Researcher: The target is a bacterial DUF4261 domain-containing protein, with the sequence: PVFNWIWFGLYRTEKGISGYTYGMECFGKDELEIIDADAQPSDVRDFLSSLASYVLEYDVTLHDGETIGFSADEKHSIVRSQGVALPDRMTLKISYGIS

The starting minibinder is: MDIEEIRKRYKFIFLEYDEETKEIIISLENFPEEEIEEKIEEFKEMLEDAMKESPELKKAEIRVDDEVKFVLRR

Here is the predicted structure of the unmutated complex.
């Protein structure tokens, strides 16, 4: 195997904090993205890495249109669309900071 | 099935860029000790090149498990 780690890109602009994974596809999973979140970079980093770990450990397949959360009050919608940071593939956009 | 325990099983590289402060941070988490020095040297070279090519960058850091190991500052 070429990869035995997961990359996470985090990018802060005036619109917010965005993040993406790179390496999930080596395990047969879609890459994950968060776009323009109104949050601290560390919060997005922790959430994205936790979700990635969960998907890999339990061999989870996330689907377009689902919601997920680590607790009963936590809901994140999922949209599968052309990647923003990874425009050559489809990725899962995970909502963050939207109630 | 603690998510924090699960996260520690995976090697992570975070590449962070803040367009407003013009700062780059590369963070390594959960790498075995024998791999760390080589990764730091590879990223040092990359960050030195980035600072030369992008005069607007003000700071670049490498962290290992939240400990700062390398800093370039303009």

Modeller: All structures here, and the effect of every edit, are computed predictions rather than measurements.

Researcher: The binder's loop residue Y10 lies against the target's S53, L56 and E57, and hydrogen-bonds to E57. Is Y10F bad news for binding?

Modeller: No, predicted binding rises, so this becomes the working design. F10 gives up the hydrogen bonds but touches the same residues. The ring probably matters more here than the hydroxyl, which is costly to pull out of water.

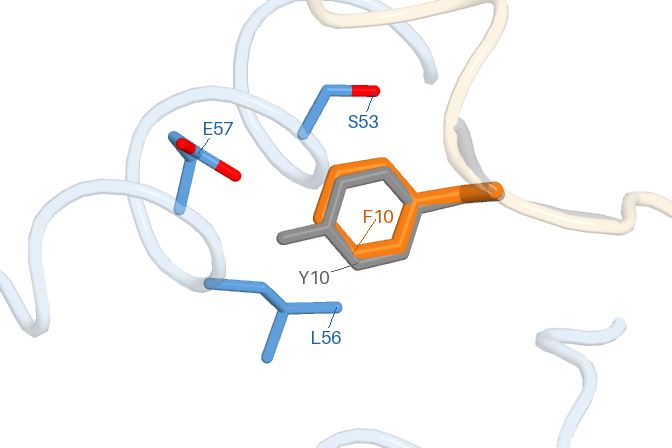
Y10F beside target S53, L56 and E57, with the old side chain gray, the new one orange and target residues blue. The close-ups each come from a single predicted structure, whose polar contacts are dashed; the description keeps to bonds found in a majority of the models.

Researcher: Binder strand residue E16 touches target L10 and forms a salt bridge with R45. Following E16W, how does the mutant compare with the working design?

Modeller: It is predicted to bind worse. Tryptophan reaches target L10, Y11, R12, I17 and P41, but the salt bridge goes and binder E19 and E20 lose contacts. Extra surface apparently cannot replace the charge pair.

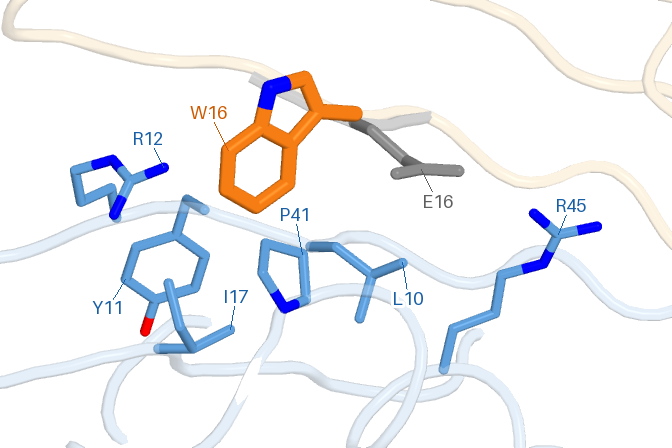
E16W with target L10, Y11, R12, I17, P41 and R45.

Researcher: In the binder's first helix, I6 meets target S53, E57 and Y58. Can I6L out-bind the working design?

Modeller: No, it falls short in the prediction. Leucine keeps E57 and Y58 but misses S53. It branches farther from the backbone than isoleucine, which may fit less well.

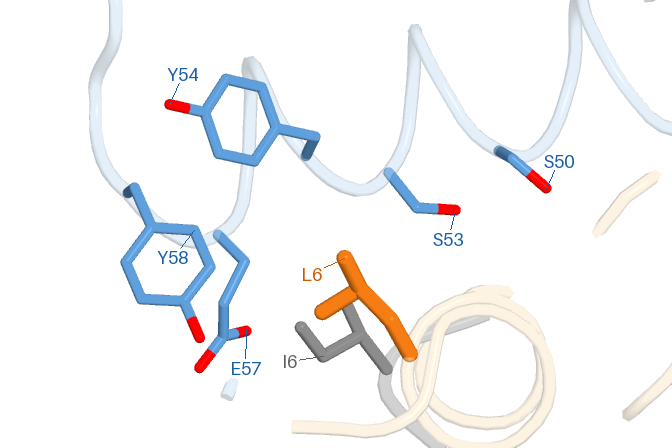
I6L near target S53, E57 and Y58.

Researcher: Binder loop residue K11 rests on target W5, and its backbone hydrogen-bonds to target I6. Is K11E a stronger binder or a weaker one?

Modeller: A much weaker one, as modelled. Both interactions survive, although binder E20 loses a hydrogen bond to target E14, so the contacts hardly explain the drop. Lysine's positive charge may suit the tryptophan ring better.

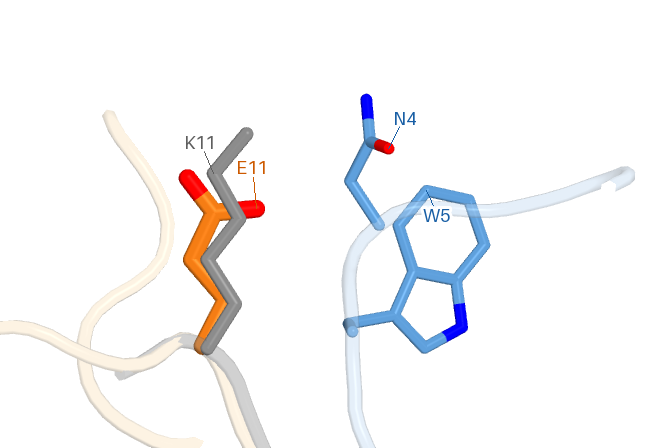
K11E beside target N4 and W5.

Researcher: R7, in the binder's first helix, touches target S49 and S50 and hydrogen-bonds to S49. Does R7W hurt?

Modeller: Yes, predicted binding suffers. Tryptophan keeps only its packing against S49, and binder F10 slips off target S53 and E57. These small polar residues seem to prefer a flexible hydrogen-bond donor to a rigid ring.

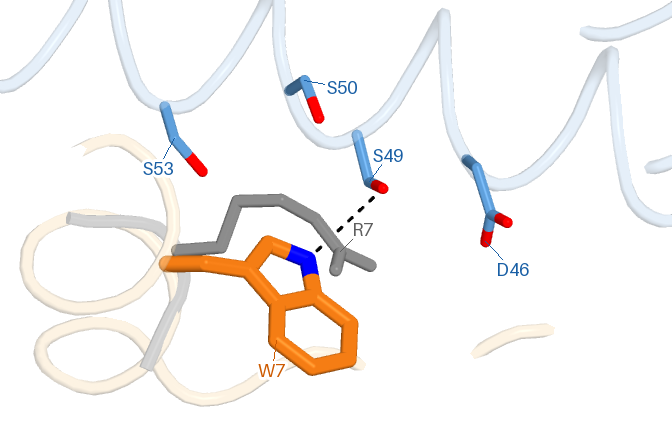
R7W near target D46, S49, S50 and S53.

Researcher: On the binder's strand, F14 touches target F8, R45 and S49, while L15 touches W7 and pairs its backbone with F8 and L10. Binder loop residue E20 hydrogen-bonds to target E14's backbone. How do F14I, L15I and E20Q compare together?

Modeller: The mutant is expected to bind worse than the working design. Binder I14 trades S49 for L10, I15 keeps the same partners, and Q20 only brushes the target. Binder R7 gains a salt bridge to D46, evidently not enough to compensate. No single edit can be blamed.

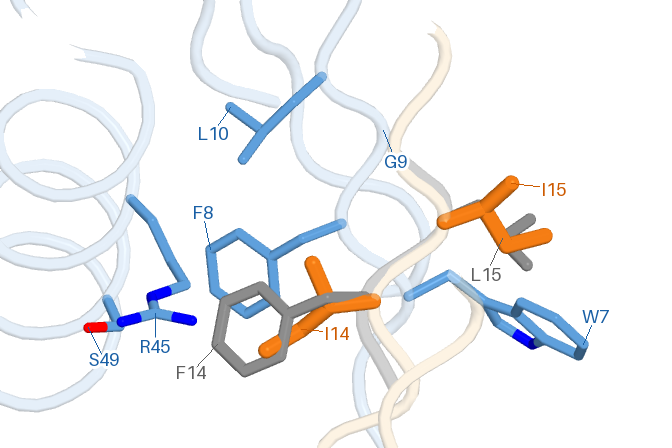
F14I and L15I with target W7, F8, L10, R45 and S49.

Researcher: Back to binder I6, against target S53, E57 and Y58. Can I6M beat the working design?

Modeller: No, it is a predicted tie, so isoleucine stays. Methionine touches Y54 and E57, while binder R7 loses its S49 hydrogen bond and S50 contact. Methionine misses S53 too, so that alone cannot explain leucine's result. Its flexibility may let it find another fit.

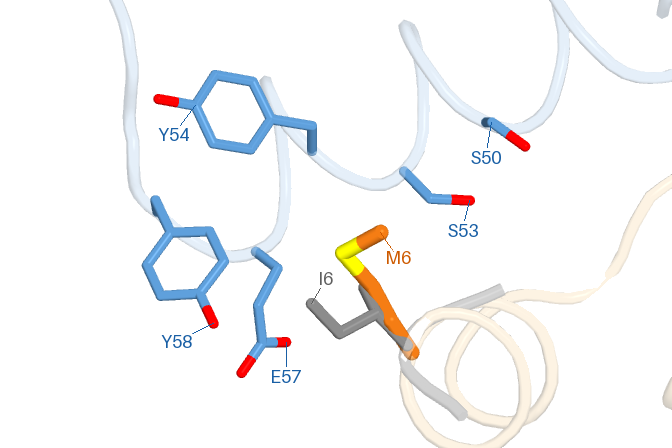
I6M near target S53, Y54, E57 and Y58.

Researcher: E29, on the binder's second strand, only grazes target R45. Which describes E29L, stronger or weaker?

Modeller: Far weaker, by prediction. Leucine makes no lasting target contact, and binder R7 loses its hydrogen bond to S49. Charges attract at a distance, so glutamate may have been helping to balance R45.

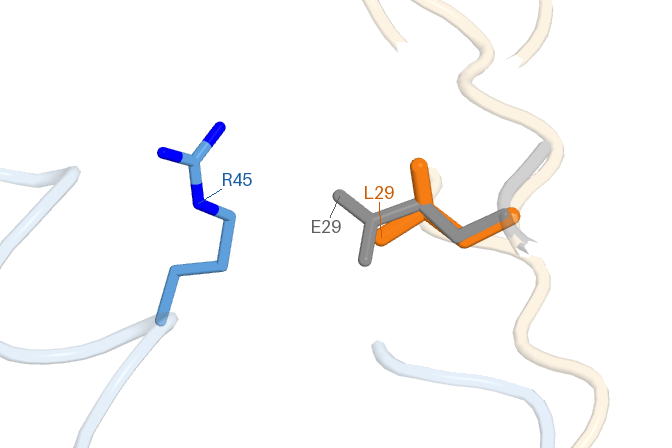
E29L near target R45.

Researcher: Consider three binder loop edits: K11F, E19N and D66Y. K11 meets target W5 and I6, E19 touches T13 and pairs its backbone with R12, and D66 skims R45. Is this bad news?

Modeller: Yes, predicted binding suffers badly. The mutant has no reliable placement on the target, so there are no new contacts to interpret, and the edits' effects cannot be separated.

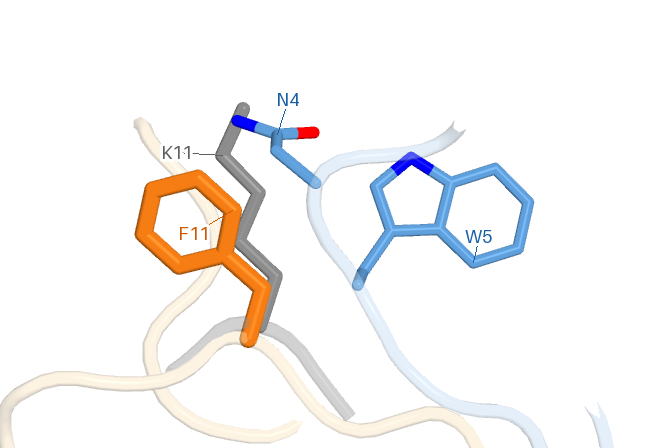
K11F with target N4 and W5.

Researcher: Binder F14 sits among target F8, R45 and S49. Following F14L alone, how does binding compare?

Modeller: It is predicted to be far worse, and the binding arrangement becomes uncertain. A flat aromatic ring probably fills the space between F8 and R45 better than a smaller aliphatic group, which also fits the mutant containing F14I.

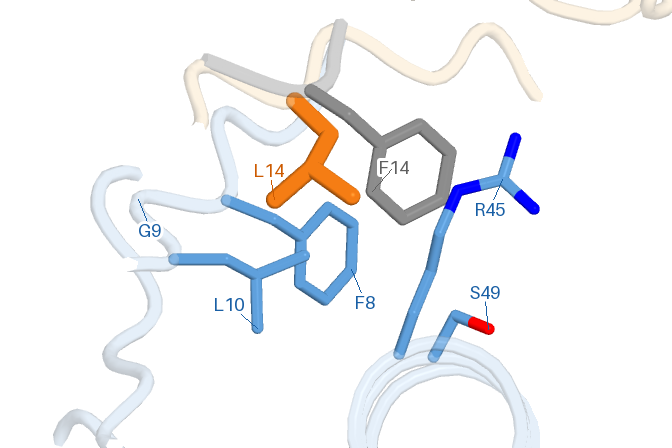
F14L, laid onto the earlier design's pose, with target F8, R45 and S49.

Researcher: Binder E16 touches target L10 and pairs with R45. Can E16D out-bind the working design?

Modeller: No, its computed binding falls far short. Aspartate keeps L10 but loses the salt bridge, and binder E19 and E20 let go of target R12, T13 and E14. The charge is the same, so the missing methylene suggests that reach matters.

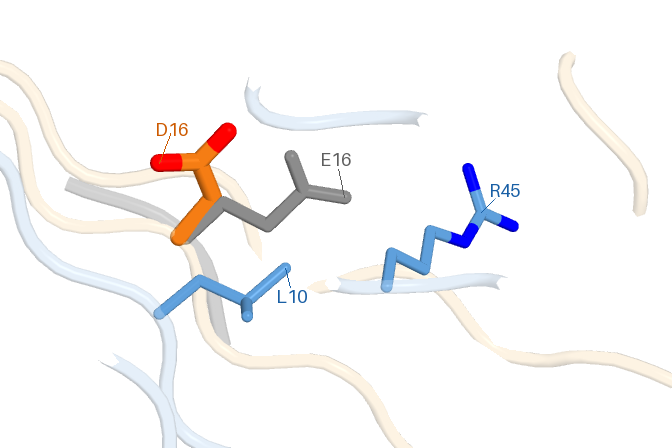
E16D with target L10 and R45.

Researcher: Binder L15 lies on target W7, its backbone bonded to F8 and L10. Is L15E stronger or weaker?

Modeller: Stronger in the prediction, and it joins Y10F in the working design. Glutamate keeps those interactions, while binder E20 loses its hydrogen bond to target E14. The contacts do not explain the gain.

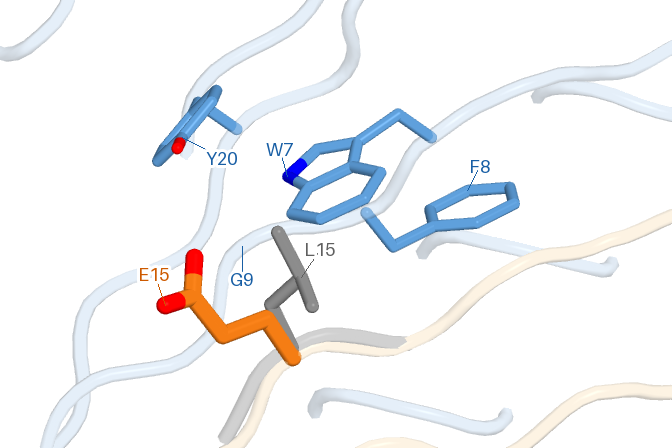
L15E with target W7, F8, G9 and Y20.

Researcher: In this background, binder I6 still meets target S53, E57 and Y58. Is I6L bad news here?

Modeller: Yes, predicted binding falls again. Leucine retains only E57, and binder R7, K11's helical neighbour R9, and Y17 each lose a target interaction. The repeat suggests that leucine's shape is a poor match.

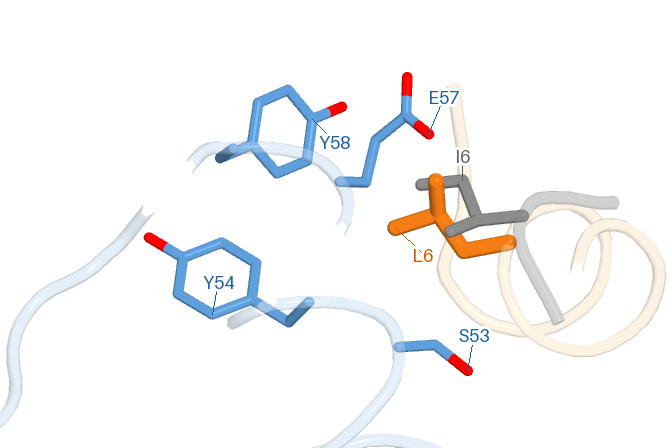
I6L near target S53, Y54, E57 and Y58.

Researcher: In the binder's first helix, I3 touches target S50 and R9 forms a salt bridge with E57. Binder strand residue F12 touches target I6, F8 and S49. How does binding compare following I3L, R9K and F12M?

Modeller: It is predicted to be better, and all three enter the working design. L3 adds target F70, K9 preserves the salt bridge, and M12 keeps F8 and S49 but leaves I6. The added hydrophobic contact may help, though no edit is isolated.

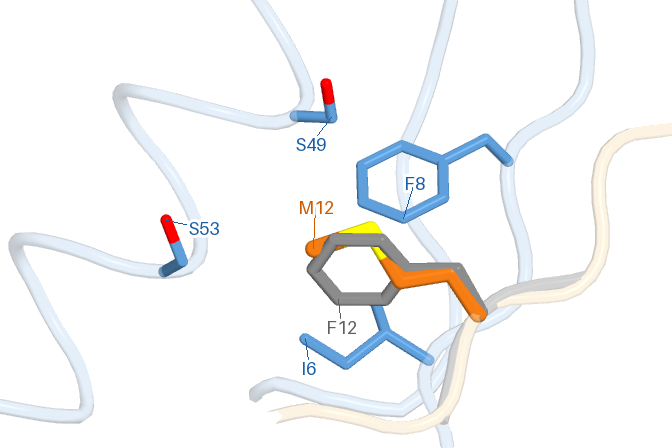
F12M with target I6, F8, S49 and S53.

Researcher: M46, in the binder's second helix, has no persistent target contact. Can M46E out-bind the working design?

Modeller: No, the prediction is a tie, and methionine stays. Glutamate does not engage the target either, which probably explains the indifference.

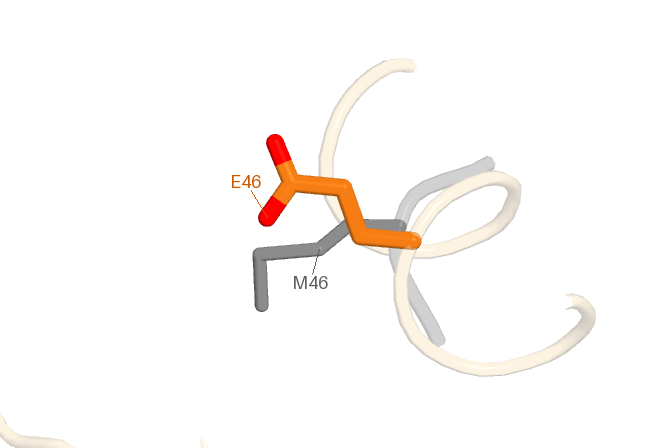
M46E, with no target residue close enough to draw.

Researcher: On the binder's strands, E16 meets target L10 and R45, Y17 pairs its backbone with L10 and R12, and S27 just brushes R45. Do E16N, Y17A and S27Y make a stronger binder or a weaker one?

Modeller: A far weaker one, as predicted, and it docks differently. N16 touches target P87, A17 loses steady contact, and Y27 meets F8, L10 and R45, bonding to F8's backbone. Losing the salt bridge fits the other results at position 16, but any of these edits could contribute.

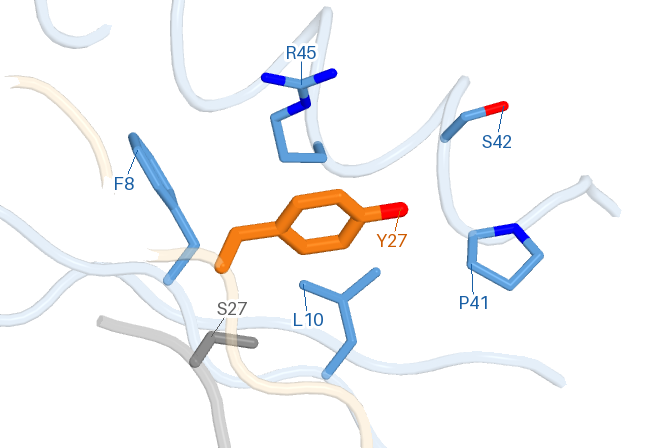
S27Y with target F8, L10 and R45, the old binder laid onto the new pose.

Researcher: Binder E15 rests on target W7 and pairs with F8 and L10. Is E15Y bad news?

Modeller: No, it is predicted to be neutral, so glutamate stays. Tyrosine keeps the same interactions. Backbone pairing may explain the tolerance, and negative charge seems unnecessary here.

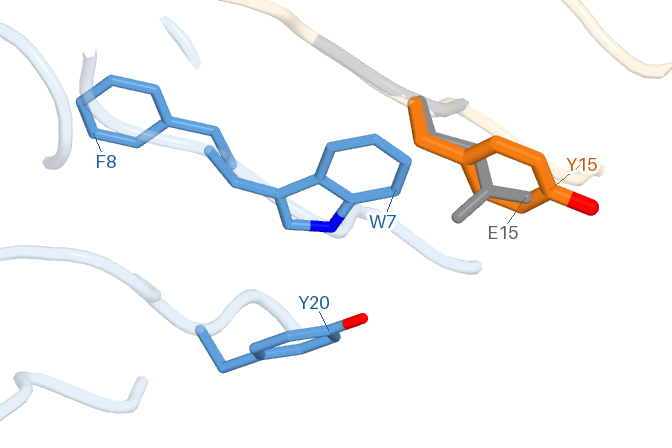
E15Y with target W7, F8 and Y20.

Researcher: The binder's N-terminal M1 touches target Y54. Following M1P, how does it compare?

Modeller: It is expected to bind comparably, and methionine stays. Proline only skims Y54 and Y58, suggesting that this terminal contact contributes little.

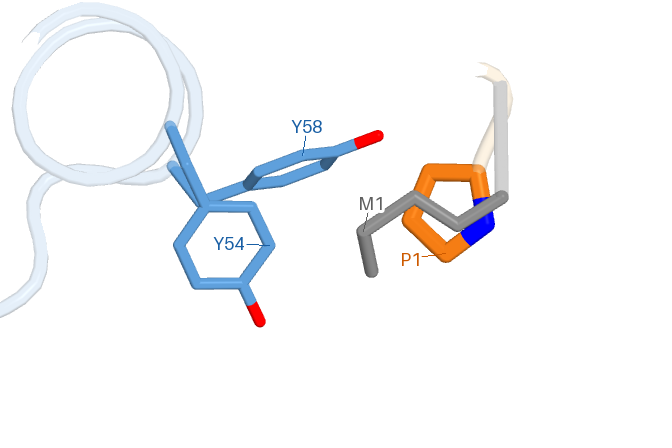
M1P near target Y54 and Y58.

Researcher: Which design is best overall?

Modeller: The one carrying I3L, R9K, Y10F, F12M and L15E. It has a confidently modelled interface and is predicted to bind far better than the start. Its sequence is: MDLEEIRKKFKMIFEEYDEETKEIIISLENFPEEEIEEKIEEFKEMLEDAMKESPELKKAEIRVDDEVKFVLRR

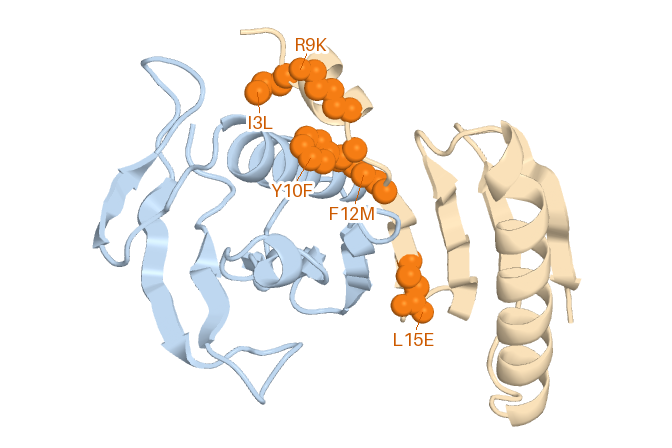
The final complex, with the target pale blue, the binder pale orange and the changed side chains as orange spheres.

Researcher: What does this target want from a binder?

Modeller: The predictions favor a strand, roughly binder positions 11 to 19, whose backbone pairs with target I6, F8, L10 and R12. Along it, they favor lysine at 11 against target W5, phenylalanine at 14 between F8 and R45, and glutamate or tyrosine at 15. Target R45 is best served by glutamates at binder 16 and 29, both of which form salt bridges with it in the final model.

Against the target's helix, they favor isoleucine or methionine at binder 6, arginine at 7 by D46 and S49, and phenylalanine at 10 by L56. Leucine at 3, lysine at 9 facing target E57, and methionine at 12 are supported only as a group.

They argue against leucine at 6 or 14, tryptophan at 7, glutamate at 11, and shortening or removing the acidic side chains that face target R45.